Reshaping an antibody against a Halobacteriales monooxygenase family protein

The starting design is an antibody Fv set against an antibiotic biosynthesis monooxygenase family protein from Halobacteriales. All structures and binding outcomes here are predicted by computer, and none has been measured.

Target sequence, possibly a single domain: MIVVANRFDVDDEHSAAFVEQFKETSDHLTEHEGFRGFKVLTPEKADTHVSLTFWRSRDDFDAWVNSEDFAEAHEGDSLSDMMNAHPELEIHEVAFERESTEVIPTAE

Starting design: VH: EVQLVESGGGLVQPGGSLRLSCAASGFTISSYPTHWVRQAPGKGLEWVASIRPKKGSTYYADSVKGRFTISADTSKNTAYLQMNSLRAEDTAVYYCARENTSLFFGFNTDYWGQGTLVTVSS VL: DIQMTQSPSSLSASVGDRVTITCRASQSINNNVAWYQQKPGKAPKLLIYSASLRASGVPSRFSGSRSGTDFTLTISSLQPEDFATYYCQQEYSNPFTFGQGTKVEIK

Predicted starting complex, target first:
Amino acid sequence: MIVVANRFDVDDEHSAAFVEQFKETSDHLTEHEGFRGFKVLTPEKADTHVSLTFWRSRDDFDAWVNSEDFAEAHEGDSLSDMMNAHPELEIHEVAFERESTEVIPTAE
Amino acid sequence: EVQLVESGGGLVQPGGSLRLSCAASGFTISSYPTHWVRQAPGKGLEWVASIRPKKGSTYYADSVKGRFTISADTSKNTAYLQMNSLRAEDTAVYYCARENTSLFFGFNTDYWGQGTLVTVSS
Amino acid sequence: DIQMTQSPSSLSASVGDRVTITCRASQSINNNVAWYQQKPGKAPKLLIYSASLRASGVPSRFSGSRSGTDFTLTISSLQPEDFATYYCQQEYSNPFTFGQGTKVEIK
Repeated sequence: MIVVANRFDVDDEHSAAFVEQFKETSDHLTEHEGFRGFKVLTPEKADTHVSLTFWRSRDDFDAWVNSEDFAEAHEGDSLSDMMNAHPELEIHEVAFERESTEVIPTAE
Repeated sequence: EVQLVESGGGLVQPGGSLRLSCAASGFTISSYPTHWVRQAPGKGLEWVASIRPKKGSTYYADSVKGRFTISADTSKNTAYLQMNSLRAEDTAVYYCARENTSLFFGFNTDYWGQGTLVTVSS
Repeated sequence: DIQMTQSPSSLSASVGDRVTITCRASQSINNNVAWYQQKPGKAPKLLIYSASLRASGVPSRFSGSRSGTDFTLTISSLQPEDFATYYCQQEYSNPFTFGQGTKVEIK
């Protein structure tokens, strides 16, 4: 499993629009082979906003990036000009993980 | 369809001036950073200038700072490179390019124009 | 300024060969590296960005990788249409400097 982190220097005034852009462009992710999860982070005690995508393998991520669905999702307006610097991309392999043993009650 | 078309190149004497244009179609130029990159005959690529229209920021290579001015005109959907006090070493093909940011994996310079030749010679 | 030291300056290879081109950055630049292909008389064409991501429409034989400040473009099986000059560019900070280029000749 890999985690792809993209870190953005975004002014607070653009934060809501930035988060909304991900909601609009990420719907197709759930259908791609090897997709495992997606999170968008806003800073609490940090300097950056972060998008995190979780993938079974690097090959699955690369296939998504080169897909027509991806290309179509990114044909809209760019937010690159609202950023203070170029984003920083990191790709990590999950070395190990632990899961909560907490049982979450099902709502009625 | 996204396109960039440069124009305004030509022959000019040392100390002269030219204004290059980068006409955009298929997107709004004021929504994306624009870069100018040049290539002297038989040489490699050299970044020259950038504009980030929403930030209102401009950036220049040291070799052109004080002589060149990058700008953008939203009403004409065109970026410009005003080149003053031209020197022989400014002789090059000048390309404009659009920067785009991926929300998931960094950024890239996805579209380039065809280039326009500037020759500075007496 | 961040310097990008590209090597080799030229190479000759046969169709089907594996070709490797290297750029070394003079300081840490994260993954903010692009690779371009340029054919005579044409504008540069983006191949790789963010060190290892292929641009749209670029064949899978092109790949990029990073080890510290060393960046590599690999063509896994050289094709006749891959005759070109290749450039790396750092996009971490202004000025966004290029490597000097690598001319690839097909033999």

Numbering is sequential along each chain. Antibody residues are marked heavy or light, and unmarked residues belong to the target.

The heavy CDR3 loop lays L103, F104 and F105 against helices and strands bearing the target's F22, F38, W64 and F70. Heavy R52, E99 and F107 gather around H86 in a target loop, while the light chain meets E88 and L89. Each mutant is built on the reference, the best design so far, and compared with it.

The first mutant combines heavy Y32->H, heavy E99->Y and light N30->E, and predicted affinity falls sharply. No reliable pose emerges, so explanations are tentative. Heavy E99 had hydrogen-bonded to H86, and light N30 to E88, which a new glutamate might repel.

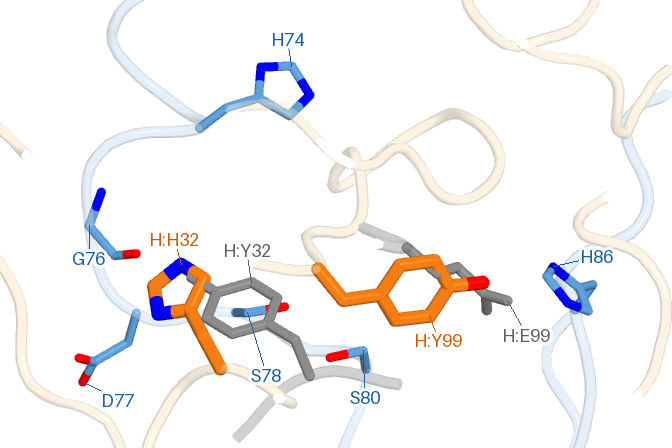
Heavy Y32->H and E99->Y near H74, G76, D77, S78, S80 and H86, with old side chains gray, new ones orange and target residues blue. Dashes in these pictures mark polar contacts in a single prediction; the text follows the consensus of the predictions, so the two can differ.

With heavy S30->D, K54->Y and T101->D plus light N32->R, the design is a far poorer predicted binder. Again the pose is uncertain. Heavy T101 had rested against M83 and P87, a nonpolar setting that may suit aspartate badly.

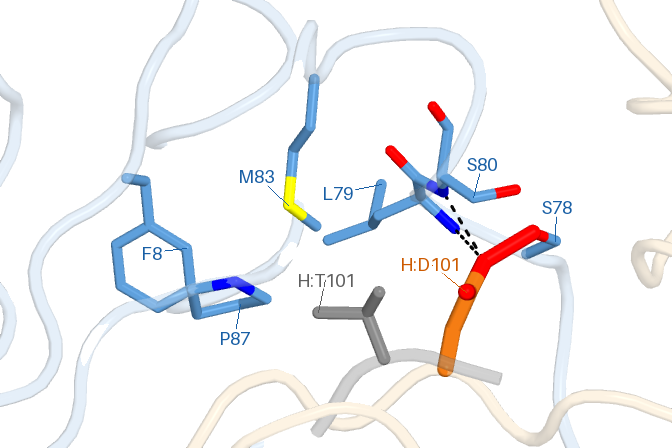
Heavy T101->D with F8, S78, L79, S80, M83 and P87.

Heavy P33->Y, P53->R and F105->Q together come out behind in the prediction. The tyrosine gains contact with S80 and H86, but light E91 loses its backbone hydrogen bond to H86. The glutamine keeps the old neighbors V65, F70 and L89, perhaps uncomfortable company for a polar amide.

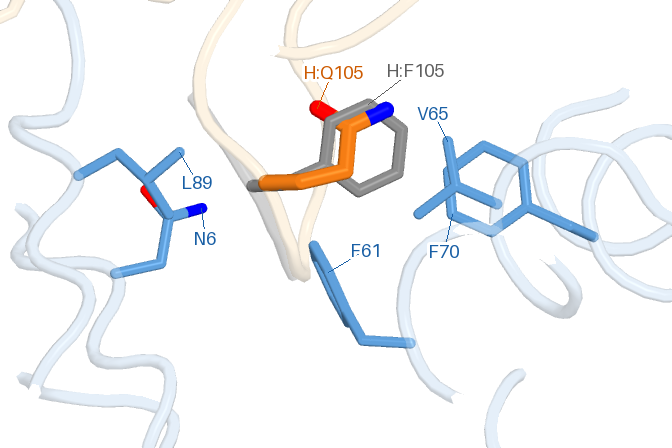
Heavy F105->Q among N6, F61, V65, F70 and L89.

Heavy Y32->H alone leaves predicted binding about level. The tyrosine only grazed G76 and S78, and although histidine sits more closely against S78, that brings no clear benefit.

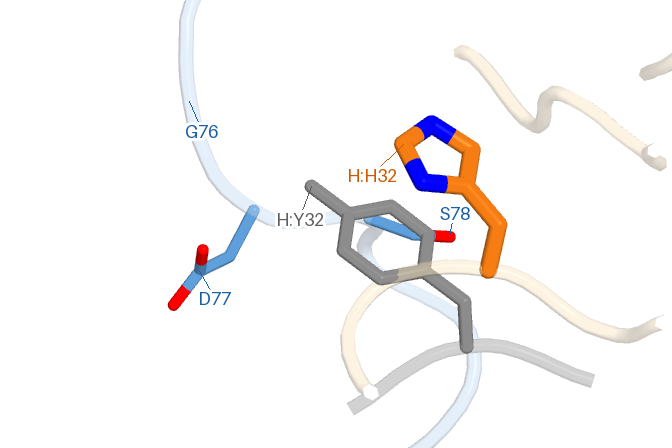
Heavy Y32->H beside G76, D77 and S78.

Heavy R52->K is predicted to improve binding. Arginine hydrogen-bonded to H86, whereas lysine reaches the backbone of M83. Nearby, heavy S31 gains a hydrogen bond to D77, and heavy P33 and P53 settle against S80 and D81. The slimmer side chain may let these loops fit together more closely. This mutant becomes the reference.

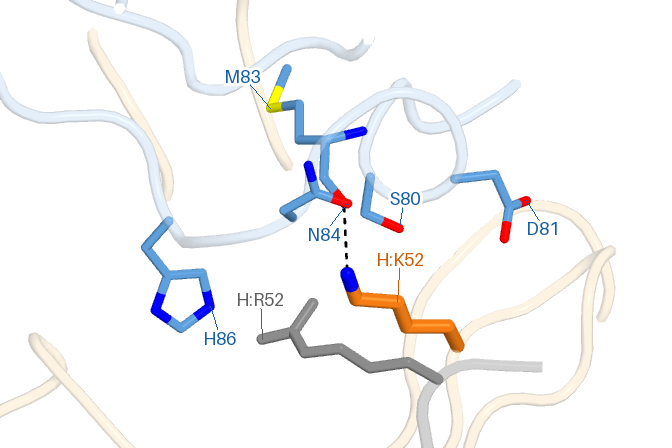
Heavy R52->K with S80, D81, M83, N84 and H86.

Combining heavy T101->L, F104->M and F107->Y is predicted to impair binding severely. Leucine keeps the contacts with M83 and P87, but methionine holds only F38 and T53 from the phenylalanine's broad pocket, and tyrosine lets go of P87. Hydrogen bonds to D77 and E88 also vanish, so the blame cannot be narrowed down.

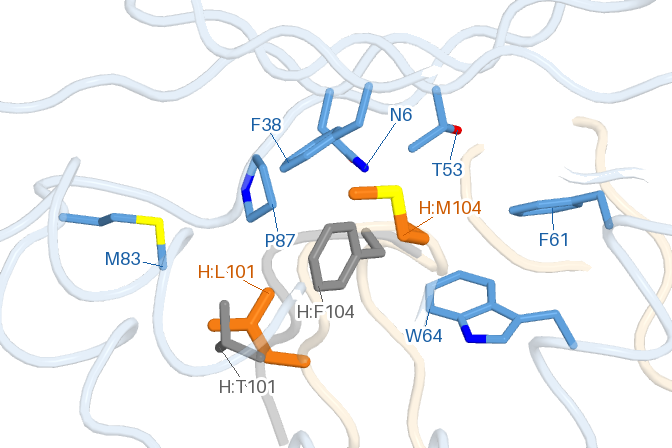
Heavy F104->M and T101->L with N6, F38, T53, F61, W64, M83 and P87.

Heavy Y32->H, F104->M and F105->G make a better predicted binder. This time methionine reaches L29 and W64 as well as F38 and T53. Glycine gives up contact with V65 and F70, but may free the loop to seat its neighbor differently. Histidine hydrogen-bonds to the backbone of G76 and S78, where tyrosine bonded only to G76. All three carry forward, with the credit belonging to the set.

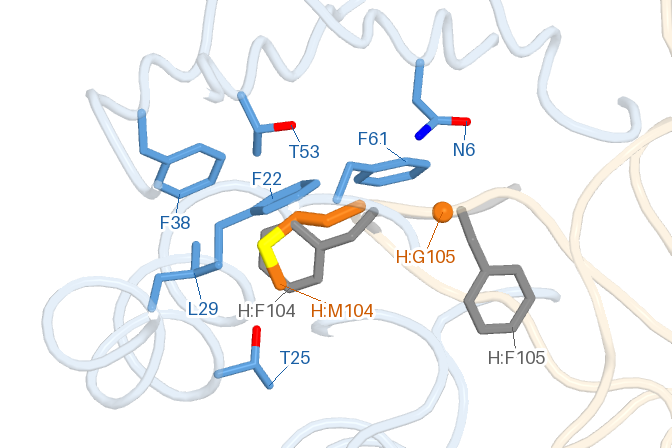
Heavy F104->M and F105->G with N6, F22, T25, L29, F38, T53 and F61.

Predicted affinity rises with heavy G106->I, F107->Y and D110->P plus light Y92->K. Where glycine made little contact, isoleucine nestles against F61, W64 and F70, and its backbone hydrogen-bonds to H74. The lysine turns a glancing contact with E88 into a salt bridge. Heavy Y107 keeps H86 and P87, and heavy position 110 stays clear of the target. Nonpolar burial and charge pairing are plausible reasons, though neither is isolated. All four join the reference.

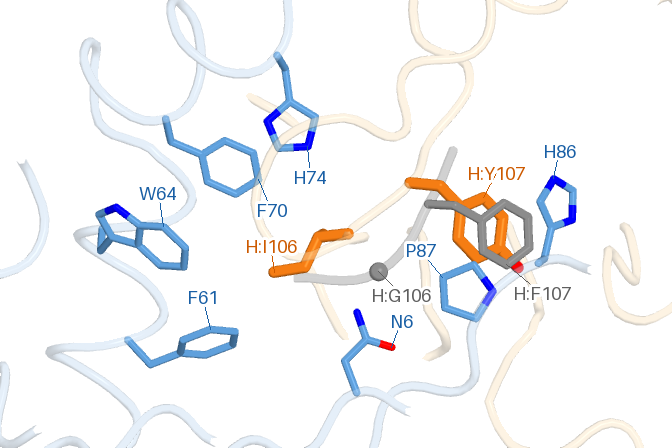
Heavy G106->I and F107->Y with N6, F61, W64, F70, H74, H86 and P87.

Heavy Y111->F is roughly even by the score, and the reference stands. Removing the hydroxyl removes a hydrogen bond to E75, which therefore seems dispensable.

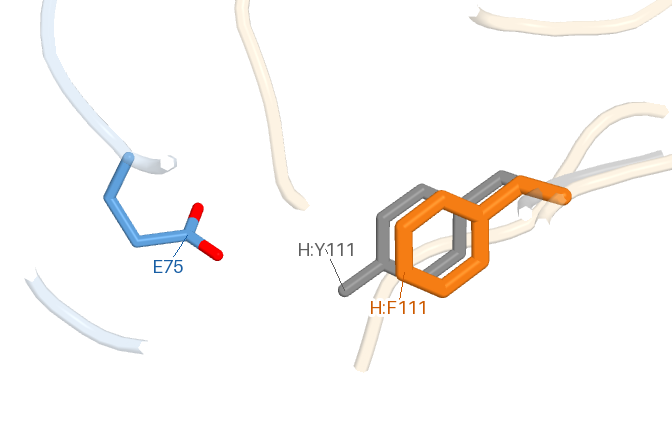
Heavy Y111->F and the target's E75.

A mutant carrying heavy K55->D, R98->K and Y107->A with light L53->E is markedly inferior by the score. The aspartate lands near the similarly charged D81, lysine fails to keep arginine's salt bridge to E75, and alanine loses P87. The glutamate trades nonpolar contact with F61 and L89 for a salt bridge to R58, but also approaches D62. Repulsion and lost packing probably both contribute.

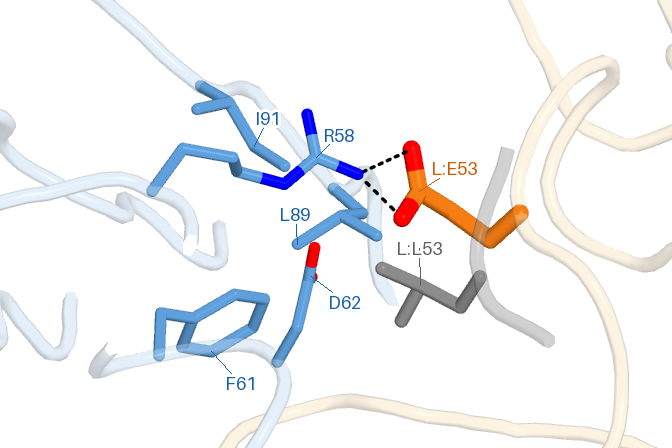
Light L53->E among R58, F61, D62, L89 and I91.

Heavy S31->K and Y111->V with light S50->R come out far behind in the prediction. Lysine forms a salt bridge with D77, and arginine gains contacts with P87 and L89. Valine drops the bond to E75, a loss tolerated with phenylalanine. More telling, perhaps, heavy H32, K52 and K54 lose hydrogen bonds to G76, S80 and D81.

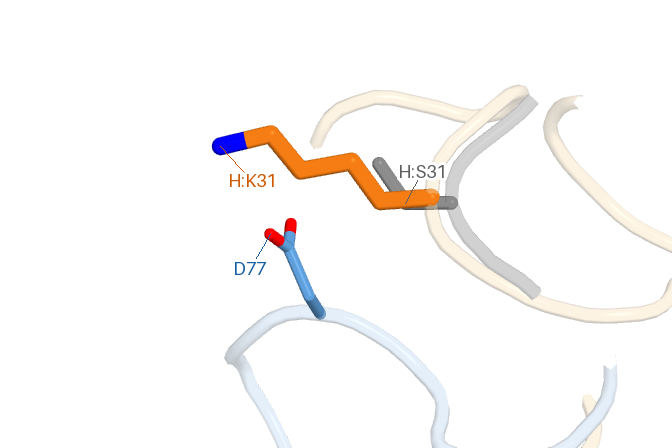
Heavy S31->K next to D77.

Heavy I106->S with light N32->I, Y49->F and S56->D gives a steep fall in predicted affinity. Serine is too small to reproduce isoleucine's fit against F61, W64 and F70, and light I32 lacks asparagine's hydrogen bond to the P87 backbone. These losses are the likelier causes, since the other two positions only brush the target before and after.

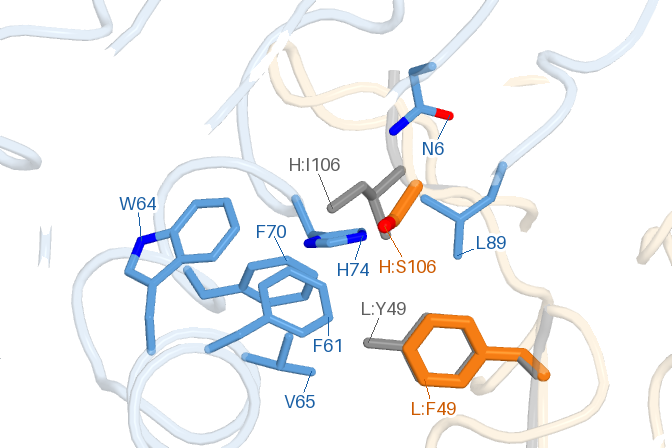
Heavy I106->S and light Y49->F with N6, F61, W64, V65, F70, H74 and L89.

Heavy K52->A and T101->E, joined by light E91->L and F96->G, yield a much poorer predicted binder. Alanine abandons the backbone of S80 and M83, and glycine removes a ring from H86. The leucine retains a backbone bond to H86. Heavy E101 adds hydrogen bonds to S80 and H86, which apparently cannot compensate.

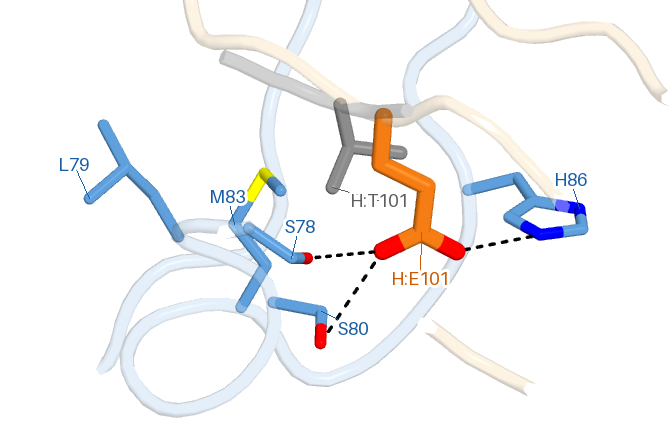
Heavy T101->E with S78, L79, S80, M83 and H86.

Heavy L103->N with light S52->D and F96->I is predicted to impair binding. Asparagine finds hydrogen bonds to Q21 and A73 but leaves leucine's aromatic neighbors, including W64 and F70. The aspartate turns hydrogen bonding with R58 into a salt bridge, while isoleucine scarcely reaches H86, and heavy E99 loses H86 too. The polar gains seem insufficient to replace the packing.

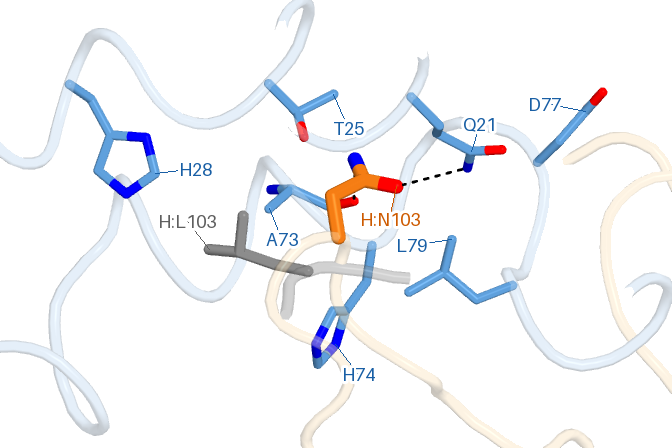
Heavy L103->N with Q21, T25, H28, A73, H74, D77 and L79.

Heavy S31->Q and Y107->N with light F96->N prove greatly inferior by the score. Without a trustworthy pose, the new contacts are unknown. The mutations replace a serine bonded to D77 and two rings resting on H86.

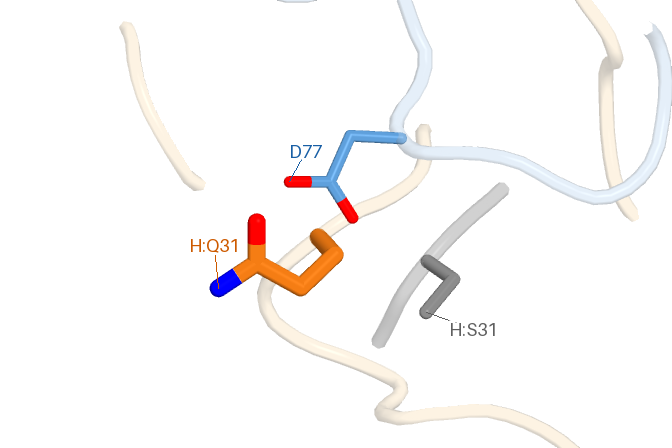
Heavy S31->Q beside D77.

The best design is thus the reference carrying heavy Y32->H, R52->K, F104->M, F105->G, G106->I, F107->Y and D110->P with light Y92->K. It is a far better predicted binder than the start, and its interface is modelled with confidence.

Final design: VH: EVQLVESGGGLVQPGGSLRLSCAASGFTISSHPTHWVRQAPGKGLEWVASIKPKKGSTYYADSVKGRFTISADTSKNTAYLQMNSLRAEDTAVYYCARENTSLMGIYNTPYWGQGTLVTVSS VL: DIQMTQSPSSLSASVGDRVTITCRASQSINNNVAWYQQKPGKAPKLLIYSASLRASGVPSRFSGSRSGTDFTLTISSLQPEDFATYYCQQEKSNPFTFGQGTKVEIK

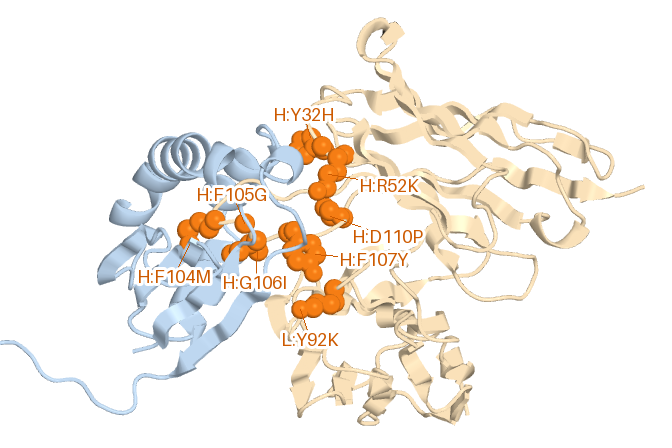
The final complex, target in pale blue and antibody in pale orange, with side chains changed from the start as orange spheres.

Against this target, the predictions favor a nonpolar heavy CDR3 tip: L103, M104 and I106, with glycine at 105, covering the target's F22, F38, F61, W64 and F70. They favor aromatic rings at heavy 107 and light 96 against H86, alongside a hydrogen bond from heavy E99. Along the acidic loop from G76 to N84, they favor a small polar residue at heavy 31 and lysine at heavy 52, the only gain traced to a single mutation. Positive charges at heavy 98 and light 92 pair with E75 and E88.

The changes to avoid, inferred from combined mutants, are polar residues at the loop tip, smaller replacements for the rings on H86, and acids facing D81 or E88. New salt bridges and hydrogen bonds repeatedly fail to rescue predicted affinity when the existing fit is disturbed.